# Lecture Notes: Tuning an Antibody Fv Against an N-Acetyltransferase Domain

The target is an N-acetyltransferase domain-containing protein from Bacillota.

Target: MKKYEFKNNIPTLEEYKYLCESVGWTNYMNFEVVETSLKNSIHCITVKDNEQIVGMGRIVGDGAIYFYIQDIVVHPDYQKNGIGKKIMHILVEYLNQNAPDKAFVGLFASQGKESFYEKYDFKDYSPNMTGMFTVISKK

Starting binder, heavy chain (HC) then light chain (LC), each numbered sequentially: VH: EVQLVESGGGLVQPGGSLRLSCAASGFSSRNQVTHWVRQSPGKGLEWVARINPGVGYKRYADSVKGRFTISADTSKNTAYLQMNSLRAEDTAIYYCSRYDYTEYGLTNYWGQGTLVTVSS VL: DIQMTQSPILLSASVGDRVTITCRASQDVMFFVAWYQQRTNGSPRLLIYSIDELESGVPSRFSGSRSGTDFTLTISSLQPEDEADYYCQQSRGGTTTFGAGTKVEIK

Predicted complex (target, then binder):
Amino acid sequence: MKKYEFKNNIPTLEEYKYLCESVGWTNYMNFEVVETSLKNSIHCITVKDNEQIVGMGRIVGDGAIYFYIQDIVVHPDYQKNGIGKKIMHILVEYLNQNAPDKAFVGLFASQGKESFYEKYDFKDYSPNMTGMFTVISKK
Amino acid sequence: EVQLVESGGGLVQPGGSLRLSCAASGFSSRNQVTHWVRQSPGKGLEWVARINPGVGYKRYADSVKGRFTISADTSKNTAYLQMNSLRAEDTAIYYCSRYDYTEYGLTNYWGQGTLVTVSS
Amino acid sequence: DIQMTQSPILLSASVGDRVTITCRASQDVMFFVAWYQQRTNGSPRLLIYSIDELESGVPSRFSGSRSGTDFTLTISSLQPEDEADYYCQQSRGGTTTFGAGTKVEIK
């Protein structure tokens, strides 16, 4: 029975690219600034099968009022093995220990994943609030 | 080496005050959450208070709210518990404890404790 | 307040025995449950956090499990050094509570 290694660290740039490629995110990420982004994480988890990265997840924000769960990714060949659940347990445990009362914790759930996050008290506040985002585009 | 060392315990009369210190060394961060947990003689553990010194966020058990104040000095890597209006039921060994997020998971550290005796 | 009802209060067993200690939470605590060991004259030591995650350096004979609001610490083969008091803890949100403790004695 195989155990995966869950570590409290950031991935290397190459590891991050690998995970993004595996889930089709390559064209959406600005890899030029990824090292800075990862270093500014509030908390980050990597998951390895032996020496091969197979998943990650992280919290970004100001460490006080605003927290966002980002980059929850498990390599497709390793999905349905409880890795995503354990990543979320670790991140939510971190928030339980470290986030002040009334801290805002947000995320964007992929369609069909809403019930997964609802198990951790995330709620869809539509229609009272609507999630909105934009992607900055520069020539 | 990672260490937590409590100090400031002693004998005090009801209504008196004491200030406990929890000095930390060997930790990679000065902003980690510190807890105070007490244990009355021959009894179990009771959580007392916690502080997240990075943002100054504090919480207290109902049994001590309004009488005890937790604080931290991150430059000294030290947490404090100011105990006022002490009662006989506050007699206990007081431990400080920290969780640390290591590369390999969550690690928890405890000091050796400091005895507080509240007696006439 | 969330209460953690721990049983038994006292457990006497022989080296090699399988022992179990149970805590019942008075309401849902998600996965925010830990188990601590305290040897005579010692400080508490975290054994298990998040229901079933072993702390670094904790022997694999210790395990944790859940059934609803019942949480169990198991020692698969009791060793002499396991003679101690054991406490469960819930820490959901801003509240933290310990069970009353279980004293494990070696016969």

All structures here are computed models, and every change in binding is likewise a prediction, not a measurement.

## LC F32L/T96W

The first mutant changed two light-chain loops. In CDR-L1, LC Phe32 packed on target Val92, Glu93 and Asn96. In CDR-L3, LC Thr96 had no steady contact with the target.

In terms of binding, F32L/T96W was predicted to be an improvement over the running best, and both mutations were carried forward. LC Leu32 still packed on Glu93 and Asn96 but no longer on Val92, while LC Trp96 only grazed target Gln97. Leucine is smaller than phenylalanine yet still greasy, so it may have fitted this spot with less bulk. The two mutations were not separated.

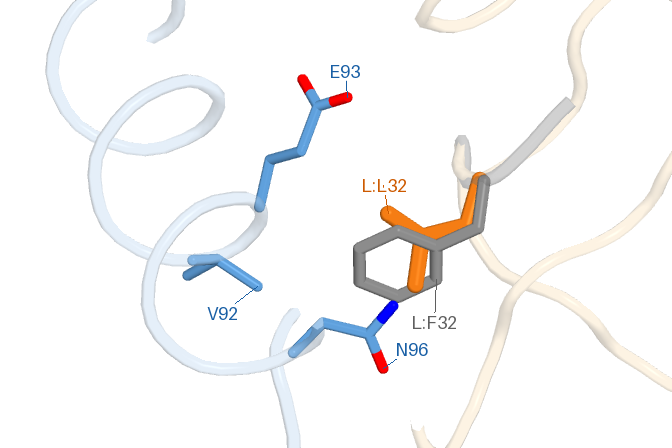
Close-up of LC F32L with target Val92, Glu93 and Asn96; the old side chain is gray, the new one orange and the target's residues blue. Throughout, dashed lines are the polar contacts of just the one model drawn; the discussion ignores those that don't recur across predictions.

## LC L32P/R92E

This mutant returned to LC Leu32, which packed on target Glu93 and Asn96, and also changed LC Arg92 in CDR-L3, which formed a salt bridge with target Asp121.

The likely effect of L32P/R92E, as predicted, was that binding got much weaker, so the running best stayed as it was. The model could not place either new residue reliably, so there are no new contacts to interpret. Charge offers one plausible reason: glutamate at position 92 would put a negative group where a positive one had paired with an aspartate.

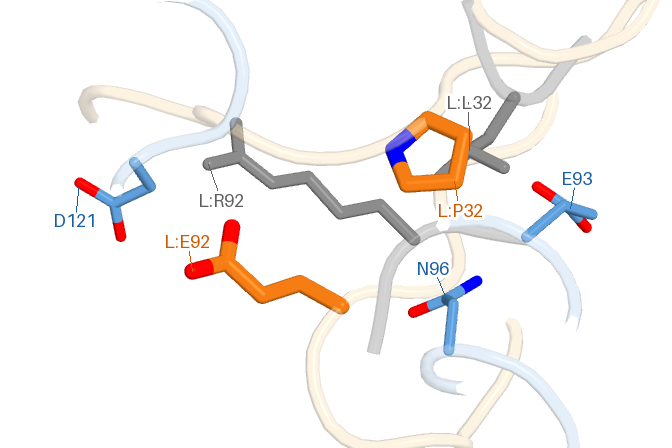
Close-up of LC L32P and R92E with target Glu93, Asn96 and Asp121.

## HC Y57E/D100A/Y101F

Here the mutations moved to the heavy chain. HC Tyr57 in CDR-H2 packed on target Pro100 and Asp101, and its side chain hydrogen-bonded to the backbone of Asp101. In CDR-H3, HC Asp100 had no steady contact, and HC Tyr101 packed on target His43 and Tyr94.

Predicted binding strength for the mutant seemed higher than for the running best, and all three mutations were kept. HC Glu57 held the hydrogen bond to the Asp101 backbone and still packed on Pro100. HC Phe101 packed on Asn8 and Glu93 as well as His43 and Tyr94. Losing a polar hydroxyl may have suited this partly aromatic pocket, though the gain belongs to the trio as a whole.

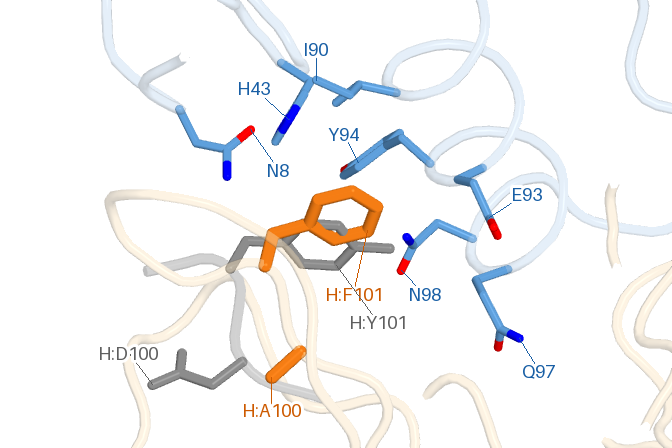
Close-up of HC Y101F and D100A with target Asn8, His43, Ile90, Glu93, Tyr94, Gln97 and Asn98.

## HC Y99E/Y104L/LC S50T

Two CDR-H3 tyrosines and one CDR-L2 serine changed together. HC Tyr99 hydrogen-bonded to target Glu93 and packed on Gln97; HC Tyr104 packed on target Glu5 and Lys7; LC Ser50 hydrogen-bonded to Glu93.

In the model, the sequence containing Y99E/Y104L/S50T bound the target far more loosely, and the running best was retained. HC Glu99 kept its packing on Gln97 but lost the bond to Glu93. HC Leu104 made only slight contact with Phe6 and Lys7, and LC Thr50 only slight contact with Glu93. One likely contributor is charge: a glutamate at HC 99 sits poorly near the target's own Glu93.

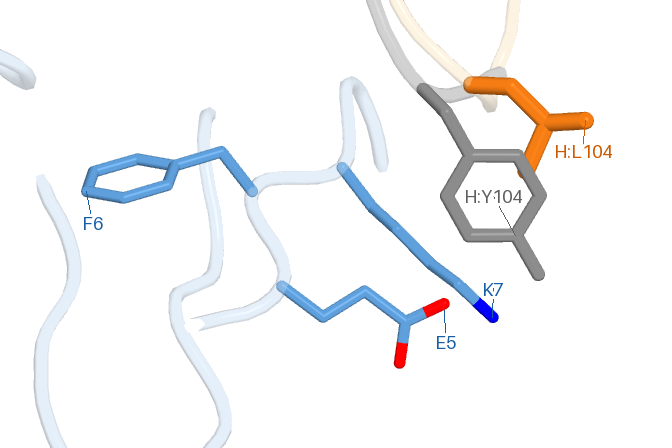
Close-up of HC Y104L with target Glu5, Phe6 and Lys7.

## HC Y104N/LC G94S

HC Tyr104, still packing on target Glu5 and Lys7, was tested again. Its partner was LC Gly94 in CDR-L3, whose backbone hydrogen-bonded to target Asn96.

When Y104N/G94S was put into the binder, predicted affinity for the target fell, and neither mutation was adopted. HC Asn104 formed a hydrogen bond to Lys7, but the tyrosine's packing was gone. LC Ser94 had no steady contact. The small polar asparagine probably could not replace the broad aromatic surface, although the lost LC 94 bond may matter just as much.

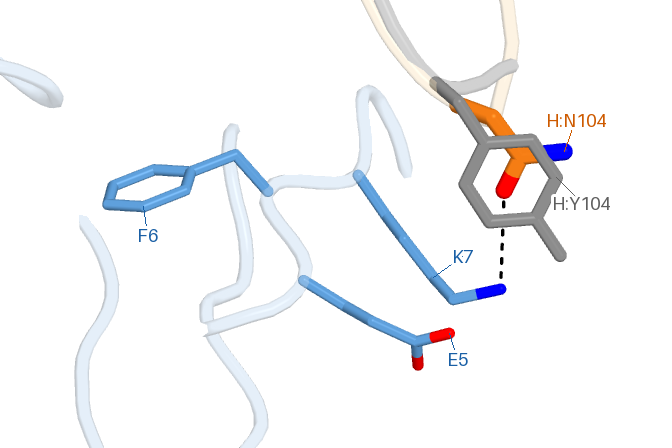
Close-up of HC Y104N with target Glu5, Phe6 and Lys7.

## HC E57Y/Y104D/LC E55Y

This mutant restored the original tyrosine at HC 57, where glutamate packed on target Pro100 and bonded to the Asp101 backbone. It also replaced HC Tyr104, packed on Glu5 and Lys7, and LC Glu55 in CDR-L2, which had no steady contact.

The mutant's predicted engagement with the target likely faded, and the running best was unchanged. HC Tyr57 regained its packing on Asp101 and kept the backbone bond. HC Asp104 gained a salt bridge with Lys7, and LC Tyr55 still found no steady partner. The new salt bridge evidently did not make up for whatever was lost; aspartate's negative charge near Glu5 is one possible cost.

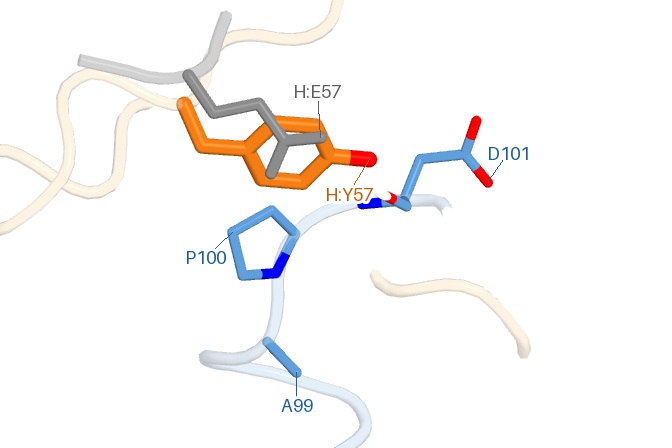
Close-up of HC E57Y with target Ala99, Pro100 and Asp101.

## HC Y104H/LC F31K

HC Tyr104 was changed once more, alongside LC Phe31 in CDR-L1. That phenylalanine packed on target His89, Val92, Glu93 and Tyr120.

In terms of binding, Y104H/F31K was predicted to be a large step backward from the running best, which therefore stood. HC His104 made only light contact with Phe6, and LC Lys31 packed on His89 alone. A charged lysine is a poor substitute for a greasy ring, which probably explains part of the loss. Contacts from HC Glu103 to Asn8 and from LC Met30 to Tyr120 also disappeared.

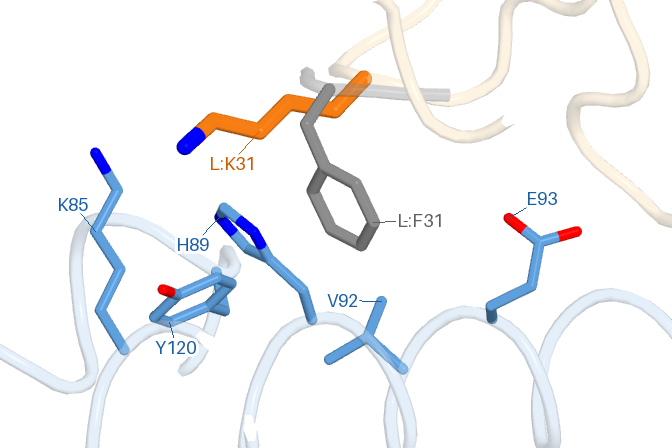
Close-up of LC F31K with target Lys85, His89, Val92, Glu93 and Tyr120.

## HC N52H/LC F31L/G93S

In CDR-H2, the side chain of HC Asn52 hydrogen-bonded to the backbone of target Asn98. LC Phe31 packed on His89, Val92, Glu93 and Tyr120, and the backbone of LC Gly93 hydrogen-bonded to Asn96.

The likely effect of N52H/F31L/G93S, as predicted, was that binding got much weaker, and none of the three was carried forward. Yet HC His52 kept its bond and added packing on Asn98, LC Ser93 kept its backbone bond, and LC Leu31 still packed on His89 and Tyr120. Elsewhere, HC Tyr99 lost its bond to Glu93 and HC Glu103 its backbone pairing with Asn8. The contacts do not clearly explain so large a drop.

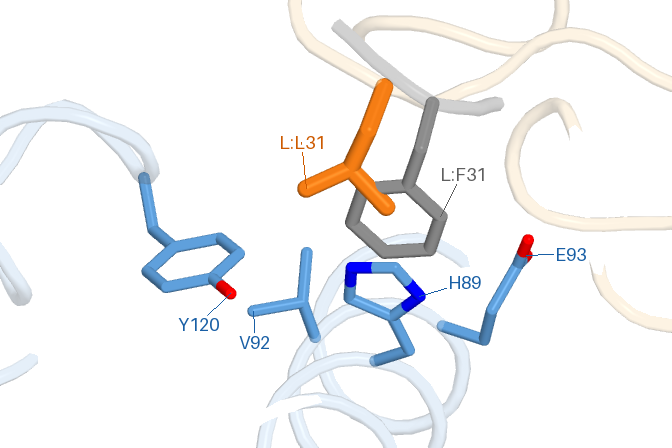
Close-up of LC F31L with target His89, Val92, Glu93 and Tyr120.

## HC H35Q/F101E

HC His35 in CDR-H1 touched target Gln97 only lightly. HC Phe101 packed on target Asn8, His43, Glu93 and Tyr94.

Predicted binding strength for the H35Q/F101E mutant seemed lower than for the running best, which was kept. HC Gln35 touched Gln97 no more firmly than before. HC Glu101 gained a hydrogen bond to His43 but packed only on His43 and Tyr94. A likely reason is that a negative side chain was placed in a greasy contact that also borders the target's Glu93.

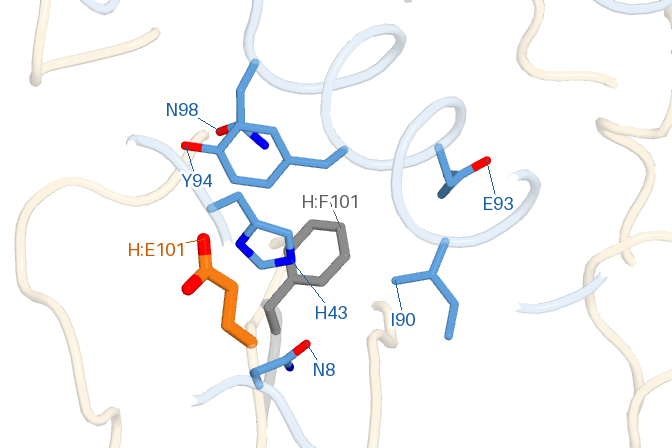
Close-up of HC F101E with target Asn8, His43, Ile90, Glu93, Tyr94 and Asn98.

## HC N52T/LC L32Q/G94N

HC Asn52 still bonded to the Asn98 backbone, LC Leu32 packed on Glu93 and Asn96, and the LC Gly94 backbone bonded to Asn96. All three residues changed.

In the model, the sequence containing N52T/L32Q/G94N bound the target far more loosely, and the running best held its place. HC Thr52 packed on Asn98 without the hydrogen bond. LC Gln32 bonded to Glu93 but lost the packing, and LC Asn94 only brushed Asp101. Backbone bonds to Asn96 from both LC 93 and LC 94 vanished, so lost polar anchoring is a reasonable inference.

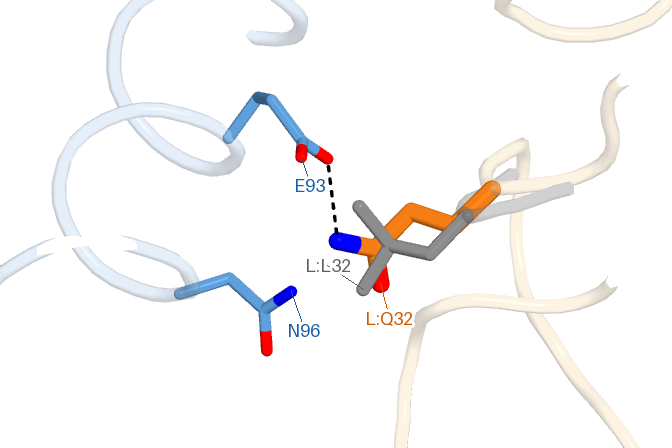
Close-up of LC L32Q with target Glu93 and Asn96.

## HC Y99F/E103G/LC F31T

HC Tyr99 bonded to Glu93 and packed on Gln97. HC Glu103 packed on and formed a salt bridge with Lys7, and paired through its backbone with Asn8. LC Phe31 packed on His89, Val92, Glu93 and Tyr120.

When Y99F/E103G/F31T was put into the binder, predicted affinity for the target rose, and the trio joined the running best. HC Phe99 kept only the Gln97 packing, HC Gly103 kept its backbone bonding to Asn8, and LC Thr31 packed on His89 and Tyr120. HC Gly105 gained backbone pairing with Phe6. Since several side-chain contacts were lost, the firmer backbone pairing may have helped, but the contacts do not settle it.

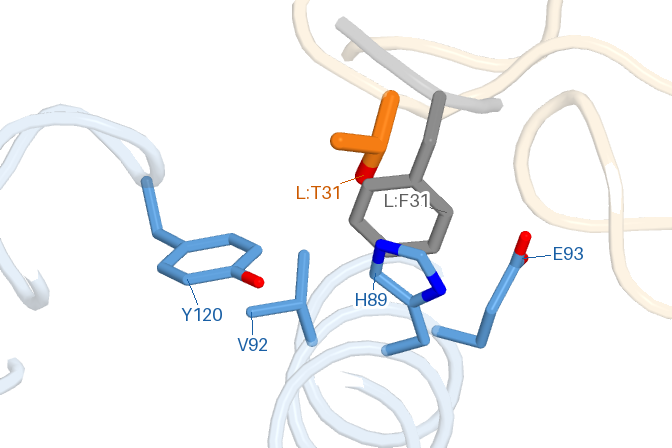
Close-up of LC F31T with target His89, Val92, Glu93 and Tyr120.

## LC E53L/G94H

LC Glu53 in CDR-L2 packed on target Lys86 and His89, with a salt bridge to Lys86 and a hydrogen bond to His89. The LC Gly94 backbone bonded to Asn96.

The mutant's predicted engagement with the target likely faded, so neither mutation was kept. LC Leu53 still packed on both residues but could not form the charged or polar bonds. LC His94 bonded to the Ala99 backbone and packed on Pro100 and Asp101, at the cost of the Asn96 bond. Loss of a negative charge facing a lysine is a likely contributor.

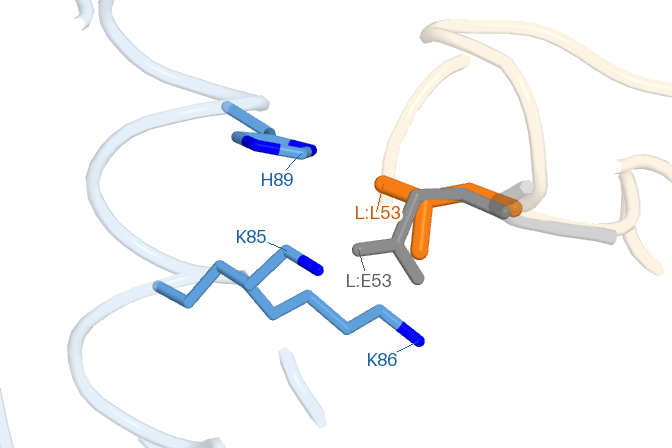
Close-up of LC E53L with target Lys85, Lys86 and His89.

## HC F101A/G105R/LC R92I

HC Phe101 now packed on His43, Ile90, Glu93, Tyr94 and Gln97. The HC Gly105 backbone bonded to Phe6 and Asn8, and LC Arg92 held its salt bridge with Asp121.

In terms of binding, F101A/G105R/R92I was predicted to be a large step backward from the running best, which remained in place. HC Ala101 packed only on Asn8, HC Arg105 lost the pairing with Phe6, and LC Ile92 merely skimmed Asn96. Alanine is too small to fill the phenylalanine's place, and isoleucine carries no charge for Asp121; both probably hurt.

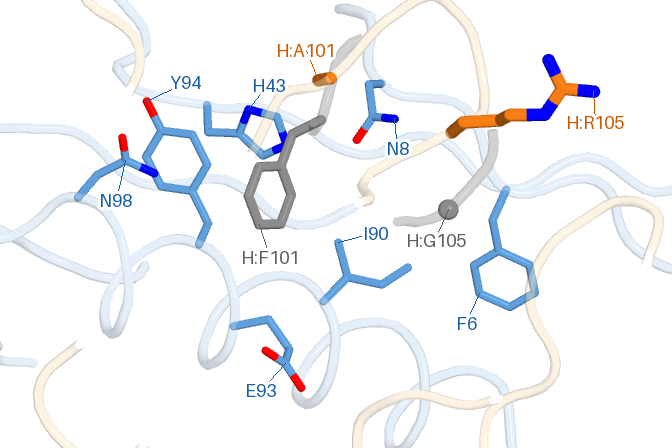
Close-up of HC F101A and G105R with target Phe6, Asn8, His43, Ile90, Glu93, Tyr94 and Asn98.

## HC L106K/LC S50D/G94K

HC Leu106 in CDR-H3 packed on Glu93. LC Ser50 packed on His89 and hydrogen-bonded to Glu93, and the LC Gly94 backbone bonded to Asn96.

The likely effect of L106K/S50D/G94K, as predicted, was that binding got much weaker, and the running best did not change. None of the new residues could be placed with confidence, so the model shows no replacement contacts. Aspartate at LC 50 would bring like charge towards Glu93, a plausible part of the problem.

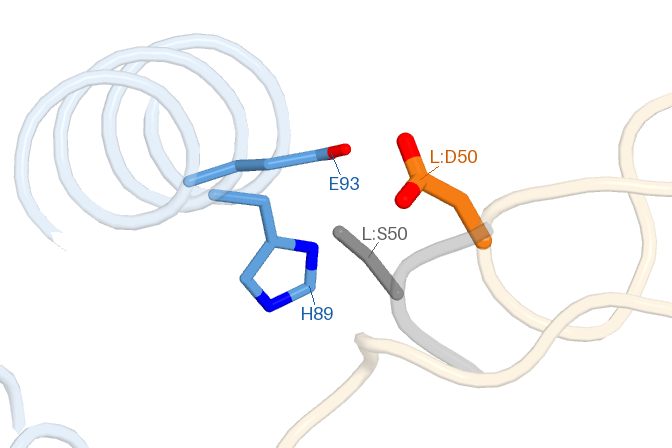
Close-up of LC S50D with target His89 and Glu93.

## HC F99V/F101V/LC W96D

HC Phe99 packed on Gln97, HC Phe101 on His43, Ile90, Glu93, Tyr94 and Gln97, and LC Trp96 touched Gln97 lightly.

Predicted binding strength for the F99V/F101V/W96D mutant seemed lower than for the running best, and the mutations were dropped. HC Val99 barely reached Gln97, and HC Val101 shifted its packing to Phe6, Lys7, Asn8 and Ile45. LC Asp96 had no steady contact. Valine offers less surface than phenylalanine, which probably weakened the heavy chain's hold.

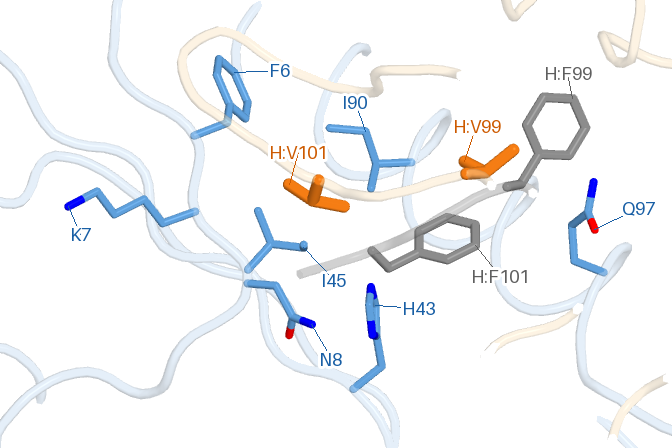
Close-up of HC F101V and F99V with target Phe6, Lys7, Asn8, His43, Ile45, Ile90 and Gln97.

## The overall best design

The overall best was the Y99F/E103G/F31T mutant, which also carried F32L/T96W and Y57E/D100A/Y101F. It was predicted to bind far better than the starting design.

Final binder, HC then LC: VH: EVQLVESGGGLVQPGGSLRLSCAASGFSSRNQVTHWVRQSPGKGLEWVARINPGVGEKRYADSVKGRFTISADTSKNTAYLQMNSLRAEDTAIYYCSRFAFTGYGLTNYWGQGTLVTVSS VL: DIQMTQSPILLSASVGDRVTITCRASQDVMTLVAWYQQRTNGSPRLLIYSIDELESGVPSRFSGSRSGTDFTLTISSLQPEDEADYYCQQSRGGTWTFGAGTKVEIK

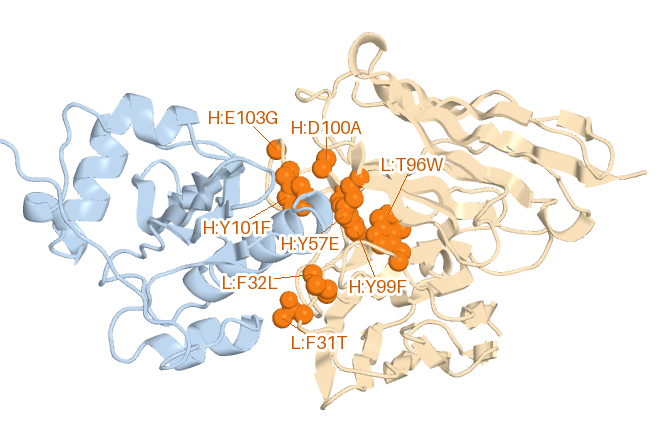
The whole final complex, target pale blue and binder pale orange, with side chains that differ from the start as orange spheres.

## What this target wants from a binder

Most mutations were tested in groups, so these lessons are what the predictions favor, not isolated effects.

The center of CDR-H3 favors aromatic residues. Phenylalanine at HC 101 faces His43, Ile90, Glu93, Tyr94 and Gln97; glutamate, alanine and valine there all came in weaker mutants. HC 99 also favors phenylalanine over glutamate or valine. At HC 104, keep tyrosine against Glu5 and Lys7: leucine, asparagine, aspartate and histidine all appeared in weaker mutants, even when a new polar bond formed. Glycines at HC 103 and 105 accompany backbone pairing with Asn8 and Phe6.

In CDR-H2, asparagine at HC 52 bonds to the Asn98 backbone, and glutamate at HC 57 was favored over tyrosine in both directions tested.

On the light chain, LC 32 favors a mid-sized greasy leucine, not proline or glutamine. LC 31 tolerates threonine, while lysine and leucine came in weaker mutants. Keep small serine at LC 50 near Glu93, and glycine at LC 93 and 94, where the backbone bonds to Asn96; every replacement at LC 94 accompanied a loss.

Match charges: arginine at LC 92 for Asp121, glutamate at LC 53 for Lys86. Avoid extra negative charge near Glu93, and do not assume that one new salt bridge or hydrogen bond will repay lost packing.